Editing a two-helix minibinder against a HalX domain

A phenylalanine near the end of the target chain offers its broad, greasy ring to a binder, with charged side chains as its close neighbours. The target is a HalX domain-containing protein, and the binder is an 81-residue minibinder that meets it with two helices. All structures here are computed, and every verdict on binding comes from a prediction, not a measurement.

Target sequence: MCLVTAMSTDTEPAGVVEDESFFRTLVEKLLGLSSFGDQSRQFFAISRKIATLESEKRASELEDNDTYRQLVARREELDTDLDDAVGGMDDDDLEAAFRDL

Starting binder: PPLSPEEERELRRVLFRLGMEIIEFALDNLRRFVRHRLRKIAREARSGEERREAVERLRRLAERSMGYIEDFYELVRRATA

That ring is the target's Phe98, and in the starting model the binder's Ala26, Leu30, Ser65, Tyr68 and Ile69 gather around it. Other binder residues cover a hydrophobic stretch from the target's Phe22 to Leu33, or face its acidic Asp79, Asp83, Asp91 and Glu95. Each mutant is built on the best design so far, the template, and compared with it.

The first mutant, Glu8→Arg, comes out ahead in the prediction. Neither side chain keeps a steady contact with the target from this spot early in the binder's first helix. The one new feature, the binder's Arg17 moving near the target's Arg48, brings like charges together, so the contacts do not explain the gain. Arg8 joins the template.

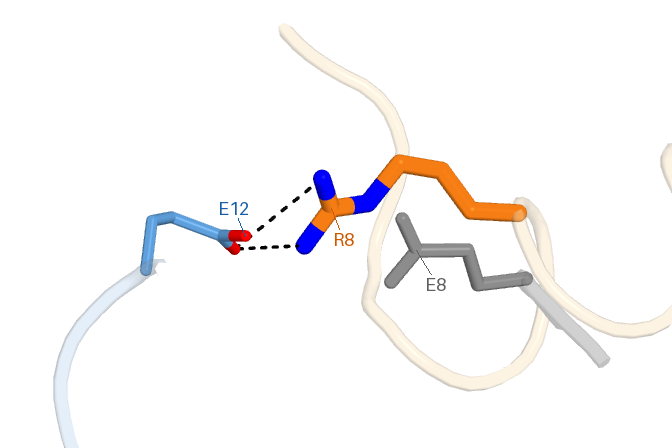
Glu8→Arg near the target's Glu12, with the old side chain in gray, the new one in orange and target residues in blue. The close-ups each come from a single predicted structure, whose polar contacts are dashed; some don't hold up in repeat predictions, and the text doesn't count them.

Ala26→Gly/His36→Arg is a large predicted loss, and the mutant finds no reliable placement on the target. In the template's first helix, Ala26 rests against the target's Phe98 and Leu101, while His36 hydrogen-bonds to Asp83 and lies against Gly87. Glycine removes a methyl group and tends to loosen helices, and arginine may fit poorly so close to the target's backbone. Either could be responsible.

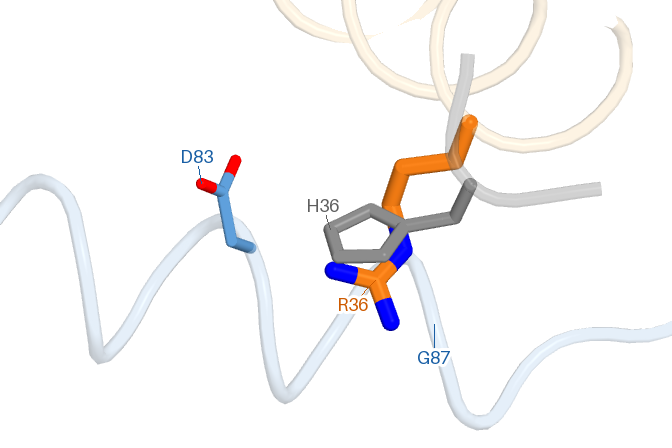
His36→Arg with the target's Asp83 and Gly87.

Ser65→Ile falls far behind in the prediction, leaving no trustworthy model of the complex. Ser65, in the second helix, touches the target's Phe98. A greasier neighbour might seem to suit that ring, but isoleucine branches right beside the backbone and may put its bulk where there is no room.

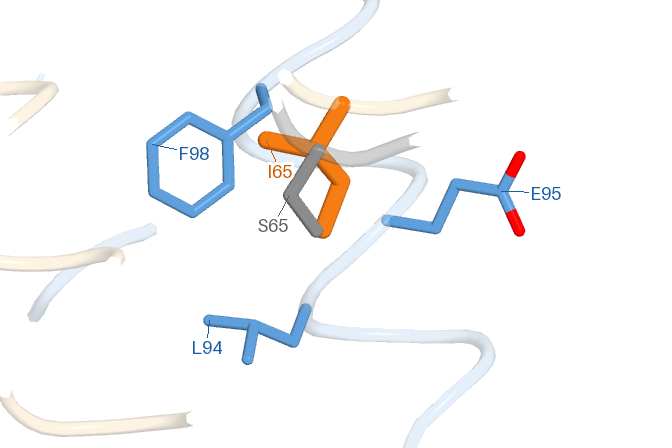
Ser65→Ile beside the target's Leu94, Glu95 and Phe98.

With Arg32→Asn/Arg64→Gln, the design is expected to be a much weaker binder, and its position becomes uncertain. Arg32, in the first helix, forms salt bridges with the target's Asp79 and Asp83 and lies along Leu82 and Val86. Arg64, in the second, pairs with the target's Glu95. Shorter, neutral amides cannot supply those charges, a likely cost that cannot be divided between the edits.

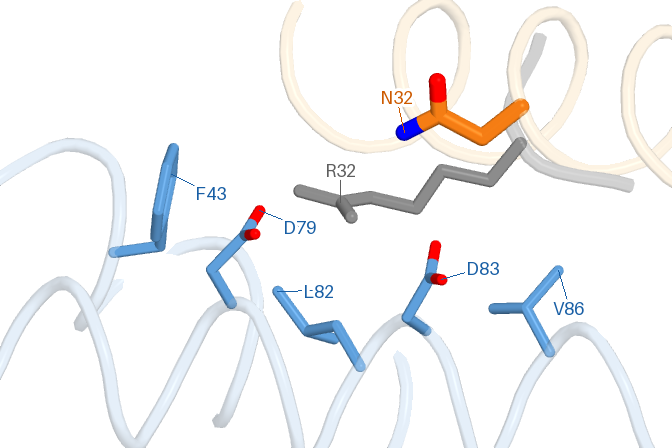
Arg32→Asn overlaid on the template's pose, with the target's Phe43, Asp79, Leu82, Asp83 and Val86.

Tyr68→Leu brings a large predicted loss and no dependable pose. From the second helix, Tyr68 lies across the target's Glu95, Phe98 and Arg99 and hydrogen-bonds to Glu95. Leucine is shorter and has no polar tip, so reach, hydrogen bonding or both may matter here.

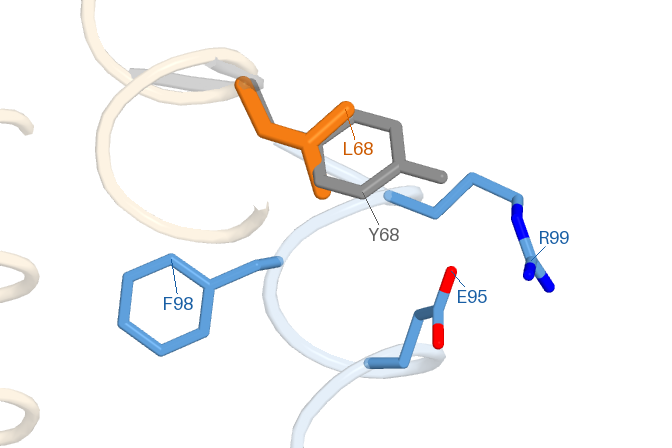
Tyr68→Leu overlaid on the template's pose, with the target's Glu95, Phe98 and Arg99.

Leu61→Glu/Tyr68→Asp also comes out far behind in the prediction, with no settled complex. Leu61, in the second helix, normally leans on the target's Asp91 and Leu94. Together the edits strip away hydrophobic surface and aim negative charges toward the target's Asp91 and Glu95. Repulsion is plausible, though neither edit is tested alone.

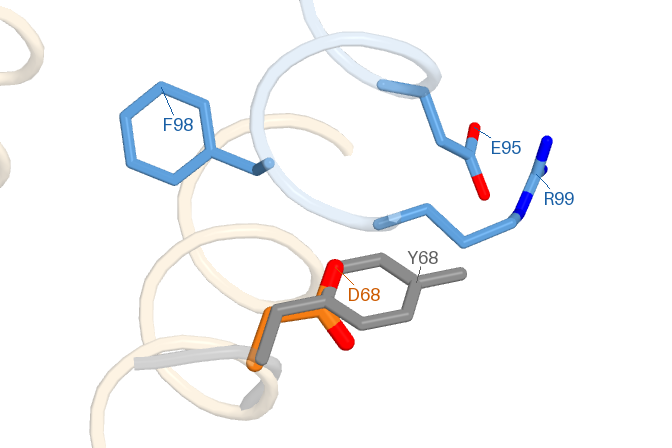
Tyr68→Asp overlaid on the template's pose, with the target's Glu95, Phe98 and Arg99.

Ala79→Leu is expected to be a weaker binder. At the end of the second helix, alanine fits against the target's Phe22 and Leu26, whereas leucine keeps only Phe22. The binder's Leu11 also loses the target's Phe23, and its Leu75 loses Thr25. The larger side chain seems to wedge this end of the interface apart.

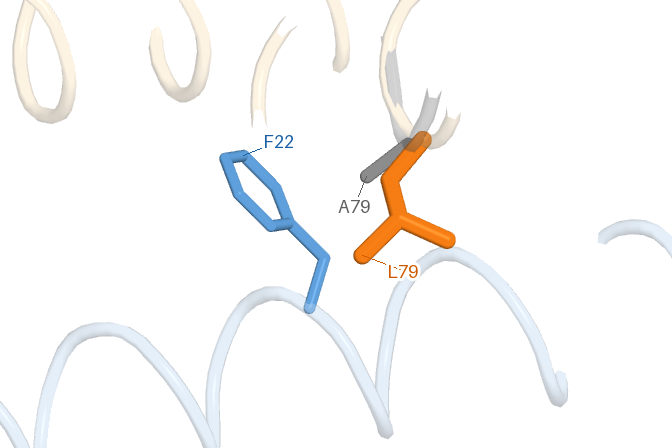
Ala79→Leu with the target's Phe22, the old binder overlaid on the new pose.

Next door, Arg78→Tyr comes out level in the prediction. Arginine rests on the target's Phe22, and tyrosine does the same while also touching Glu18. Either long side chain can apparently cover this ring. The added contact brings no clear benefit, and the template keeps Arg78.

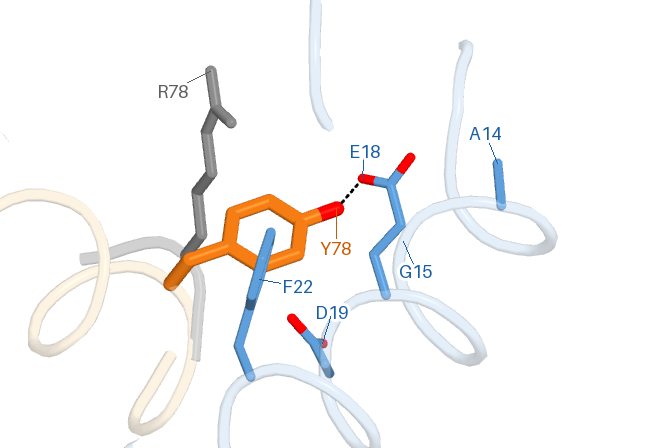
Arg78→Tyr with the target's Ala14, Gly15, Glu18, Asp19 and Phe22.

Arg32→Val produces a large predicted loss, and the binder can no longer be placed with confidence. Valine is hydrophobic like the target's Leu82 and Val86, but it is short and offers no charge to Asp79 and Asp83. As a lone edit, it shows how much the template's prediction depends on this arginine.

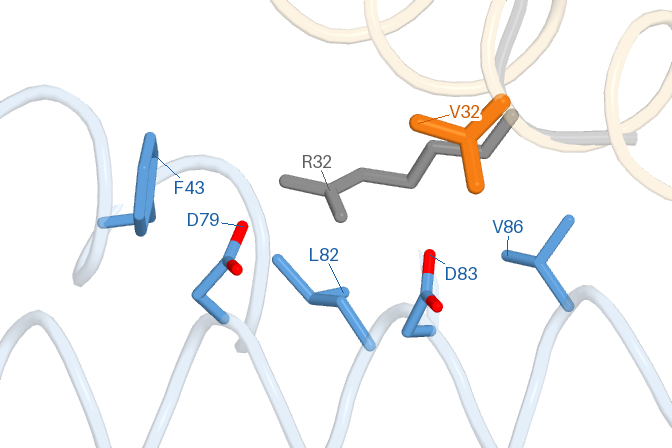
Arg32→Val overlaid on the template's pose, with the target's Phe43, Asp79, Leu82, Asp83 and Val86.

Ser65→Asp/Arg78→Lys is expected to be a far weaker binder and yields no credible pose. Lysine keeps the charge and much of the length of the arginine that touches the target's Phe22. Aspartate puts a negative charge against the target's Phe98 and near Glu95, making it the likelier culprit, although the pair cannot prove that.

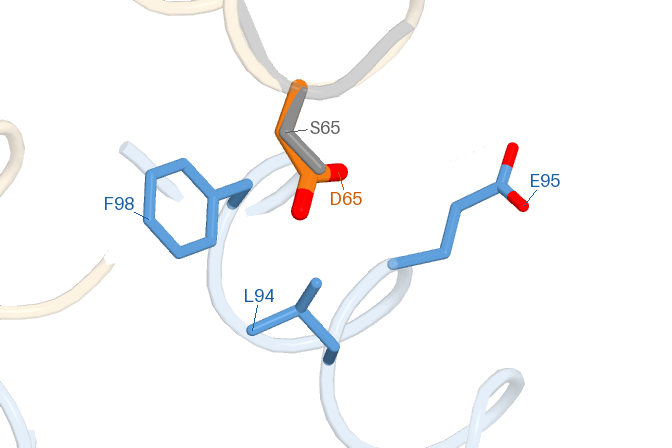
Ser65→Asp overlaid on the template's pose, with the target's Leu94, Glu95 and Phe98.

Tyr68→Trp/Ile69→Lys lands far behind in the prediction, its binding mode unresolved. Both original residues touch the target's Phe98. Tryptophan is bulkier than tyrosine and holds its hydrogen-bond donor in a different place, while lysine brings a charge into hydrophobic packing. One or both may disturb the fit around the ring.

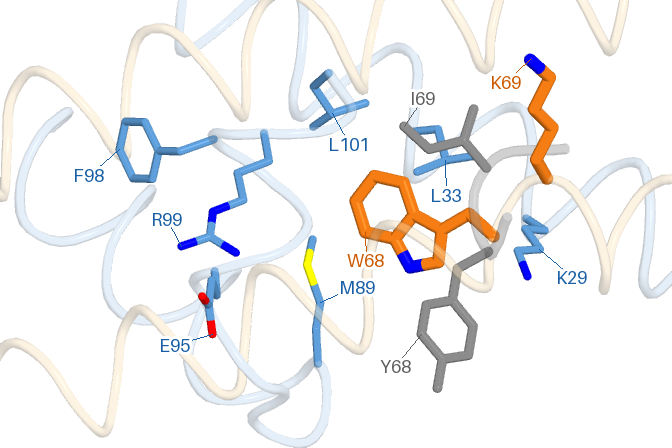
Tyr68→Trp/Ile69→Lys with the target's Lys29, Leu33, Met89, Glu95, Phe98, Arg99 and Leu101.

For Arg32→Asn/Val76→Thr, the result is a large predicted loss with no firm placement. Asparagine again cannot form the salt bridges to the target's Asp79 and Asp83. Threonine adds a hydroxyl where Val76, in the second helix, meets the target's Leu26. Losing the arginine could be enough, so this says little about position 76.

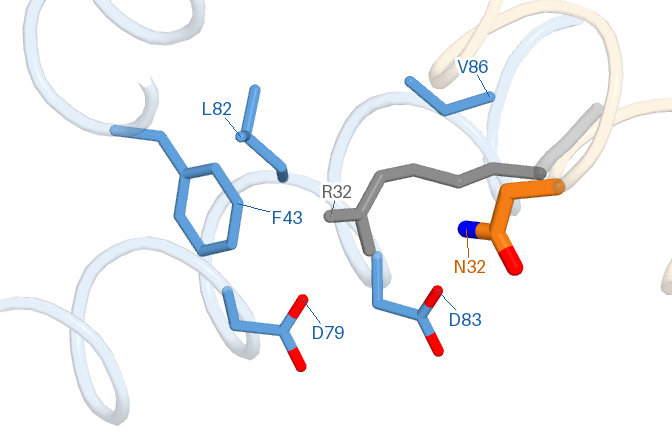
Arg32→Asn overlaid on the template's pose, with the target's Phe43, Asp79, Leu82, Asp83 and Val86.

Tyr68→Phe comes out far behind in the prediction, again without a convincing complex. The ring that lay on the target's Phe98 and Arg99 remains, and only the hydroxyl that bonded to Glu95 is removed. This suggests that the position needs a polar tip as well as packing surface.

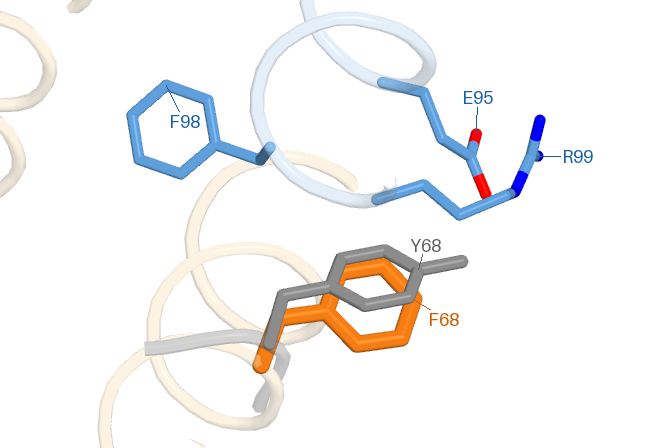
Tyr68→Phe overlaid on the template's pose, with the target's Glu95, Phe98 and Arg99.

Glu21→Gln/Arg32→Ile is a predicted loss, and the binder shifts on the target. Glu21, in the first helix, had a salt bridge to the target's Arg48 and lay on Phe44, whereas glutamine only grazes Leu30. Ile32 trades the target's aspartates for Phe43 and Phe44 while keeping Leu82. The binder's Leu11, Leu15 and Leu18 find new partners too, but the rearranged packing apparently does not repay the lost charge pairs.

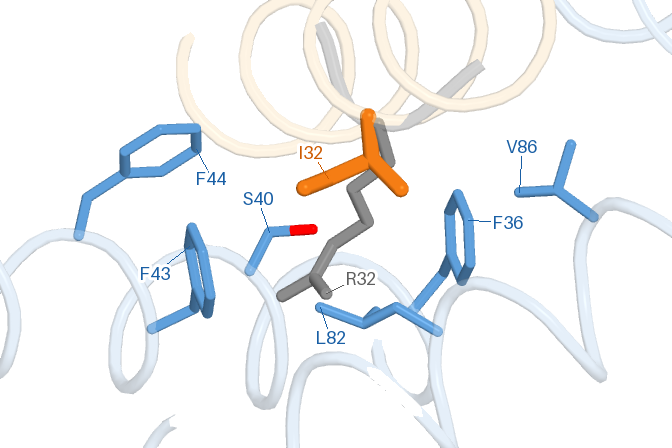
Arg32→Ile with the target's Phe36, Ser40, Phe43, Phe44, Leu82 and Val86, the old binder overlaid on the new pose.

Tyr68→Arg delivers a large predicted gain. Arginine still lies against the target's Phe98 and Arg99, but it hydrogen-bonds to their backbone in place of tyrosine's bond to Glu95. These residues end a helix, where exposed carbonyl oxygens welcome a positive hydrogen-bond donor. A long side chain with such a tip would explain why arginine fares so differently from leucine and phenylalanine. Elsewhere, the binder's Ala26 and Asp28 pick up the target's Phe36 and Phe44 respectively, while its Leu30 leaves Phe98 and its His36 drops a bond to Asp83. The template now includes Arg68.

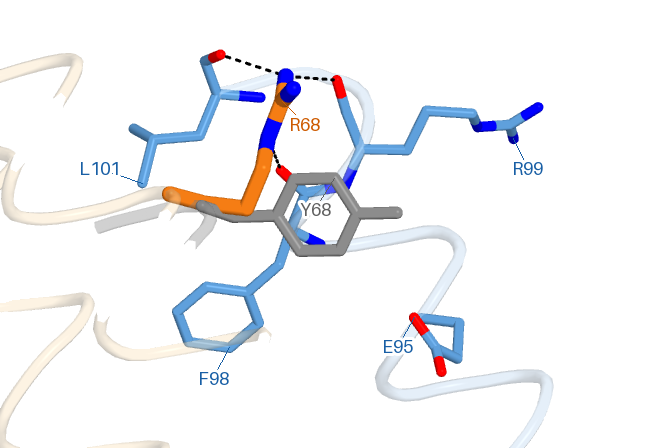
Tyr68→Arg with the target's Glu95, Phe98, Arg99 and Leu101.

Phe25→Ala/Ser65→Met is expected to be a stronger binder. Phe25, in the first helix, pressed on the target's Phe36, Ser40, Arg41 and Phe44, and alanine only brushes that area. The binder's Ile22 now reaches Phe36, and its Glu24 gains a salt bridge to the target's Arg48, though Arg68 stops packing against Arg99. Met65 extends serine's contact with the target's Phe98 to Leu94 and Glu95, perhaps because an unbranched, uncharged chain can bend into space that suits neither isoleucine nor aspartate. Neither edit can be credited alone, and both enter the template.

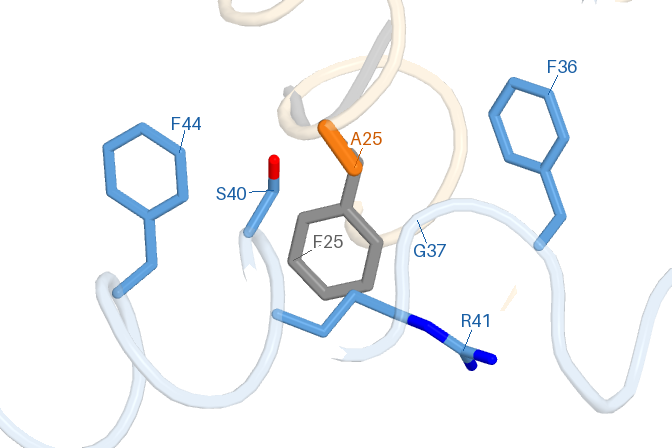
Phe25→Ala with the target's Phe36, Gly37, Ser40, Arg41 and Phe44.

Glu24→Ala comes out behind in the prediction. Alanine still touches the target's Phe44 from the first helix, but the salt bridge to Arg48 is gone, and the binder's Ile22 loses the target's Leu33. New packing by the binder's Asn29 and Val76 does not make up the difference, which suggests that the charge pair is useful.

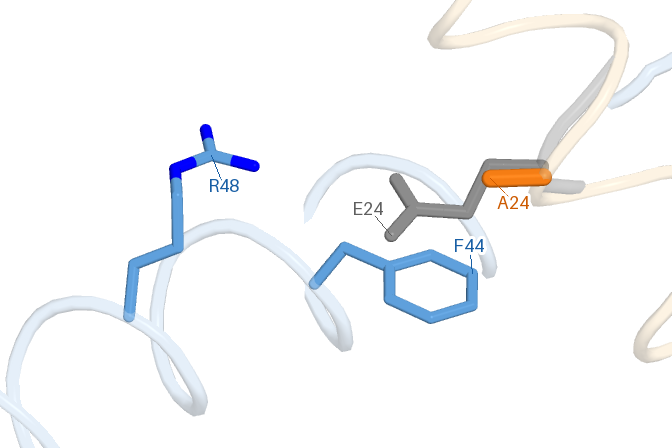
Glu24→Ala with the target's Phe44 and Arg48.

Leu75→Thr/Arg78→Asn is expected to be a weaker binder. In the second helix, Leu75 covered the target's Phe22, Thr25, Leu26 and Lys29, while Arg78 touched Phe22 and paired with Glu18. Neither replacement holds a lasting contact, and the binder's Phe72 slips from the target's Leu26 to Leu30. Both new side chains are probably too short to span the gap.

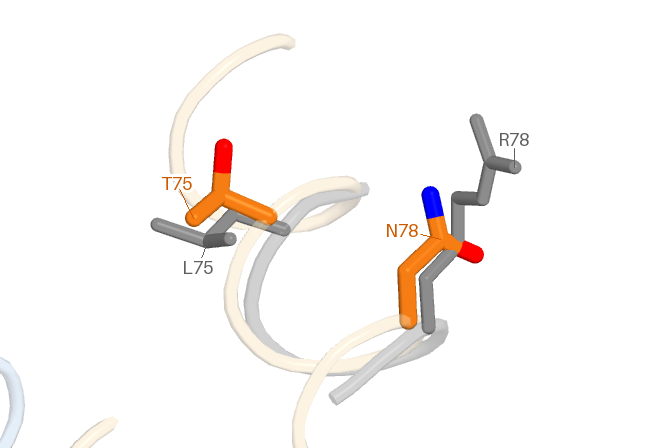
Leu75→Thr/Arg78→Asn, with the old binder overlaid on the new pose.

The best design overall carries Glu8→Arg/Phe25→Ala/Ser65→Met/Tyr68→Arg. It comes out far ahead of the starting binder in the prediction, with a confidently modelled interface.

Final binder: PPLSPEERRELRRVLFRLGMEIIEAALDNLRRFVRHRLRKIAREARSGEERREAVERLRRLAERMMGRIEDFYELVRRATA

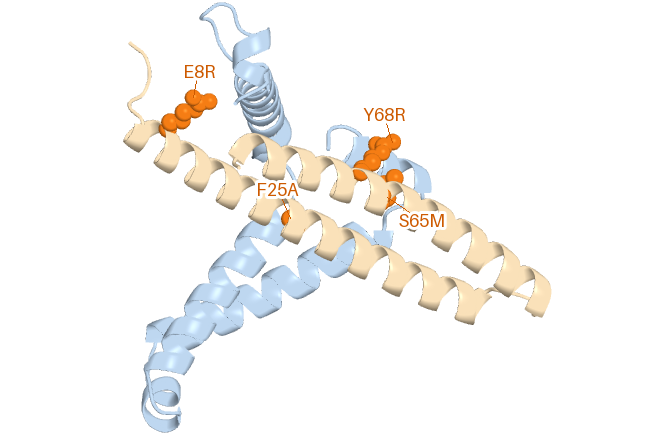
The final complex, with the target in pale blue, the binder in pale orange and the side chains that differ from the start as orange spheres.

Against this target, the predictions favor close hydrophobic packing around its Phe98, supplied by the binder's Ala26, Met65 and Ile69. Above all, they favor a long hydrogen-bond donor at binder position 68, where arginine reaches the target's backbone. Leucine or phenylalanine there, or isoleucine at position 65, brings a heavy predicted loss.

They also favor matched charges. The binder's Arg32 serves the target's Asp79 and Asp83, and every mutant lacking it falls behind. The binder's Arg35, Arg37 and Arg64 pair with the same acidic face, while its Glu21 and Glu24 meet the target's Arg48. Acids at binder positions 61, 65 and 68 look best avoided, although they appear only in combined edits.

At the target's Phe22 and Leu26, the predictions prefer leucine at binder position 75, a long side chain at 78 and a small one at 79, with Phe72 packing alongside. Beside Met65, position 25 can be as small as alanine. Extra bulk is no general remedy here, and the favored side chains are those whose length, shape and charge fit the patch they face.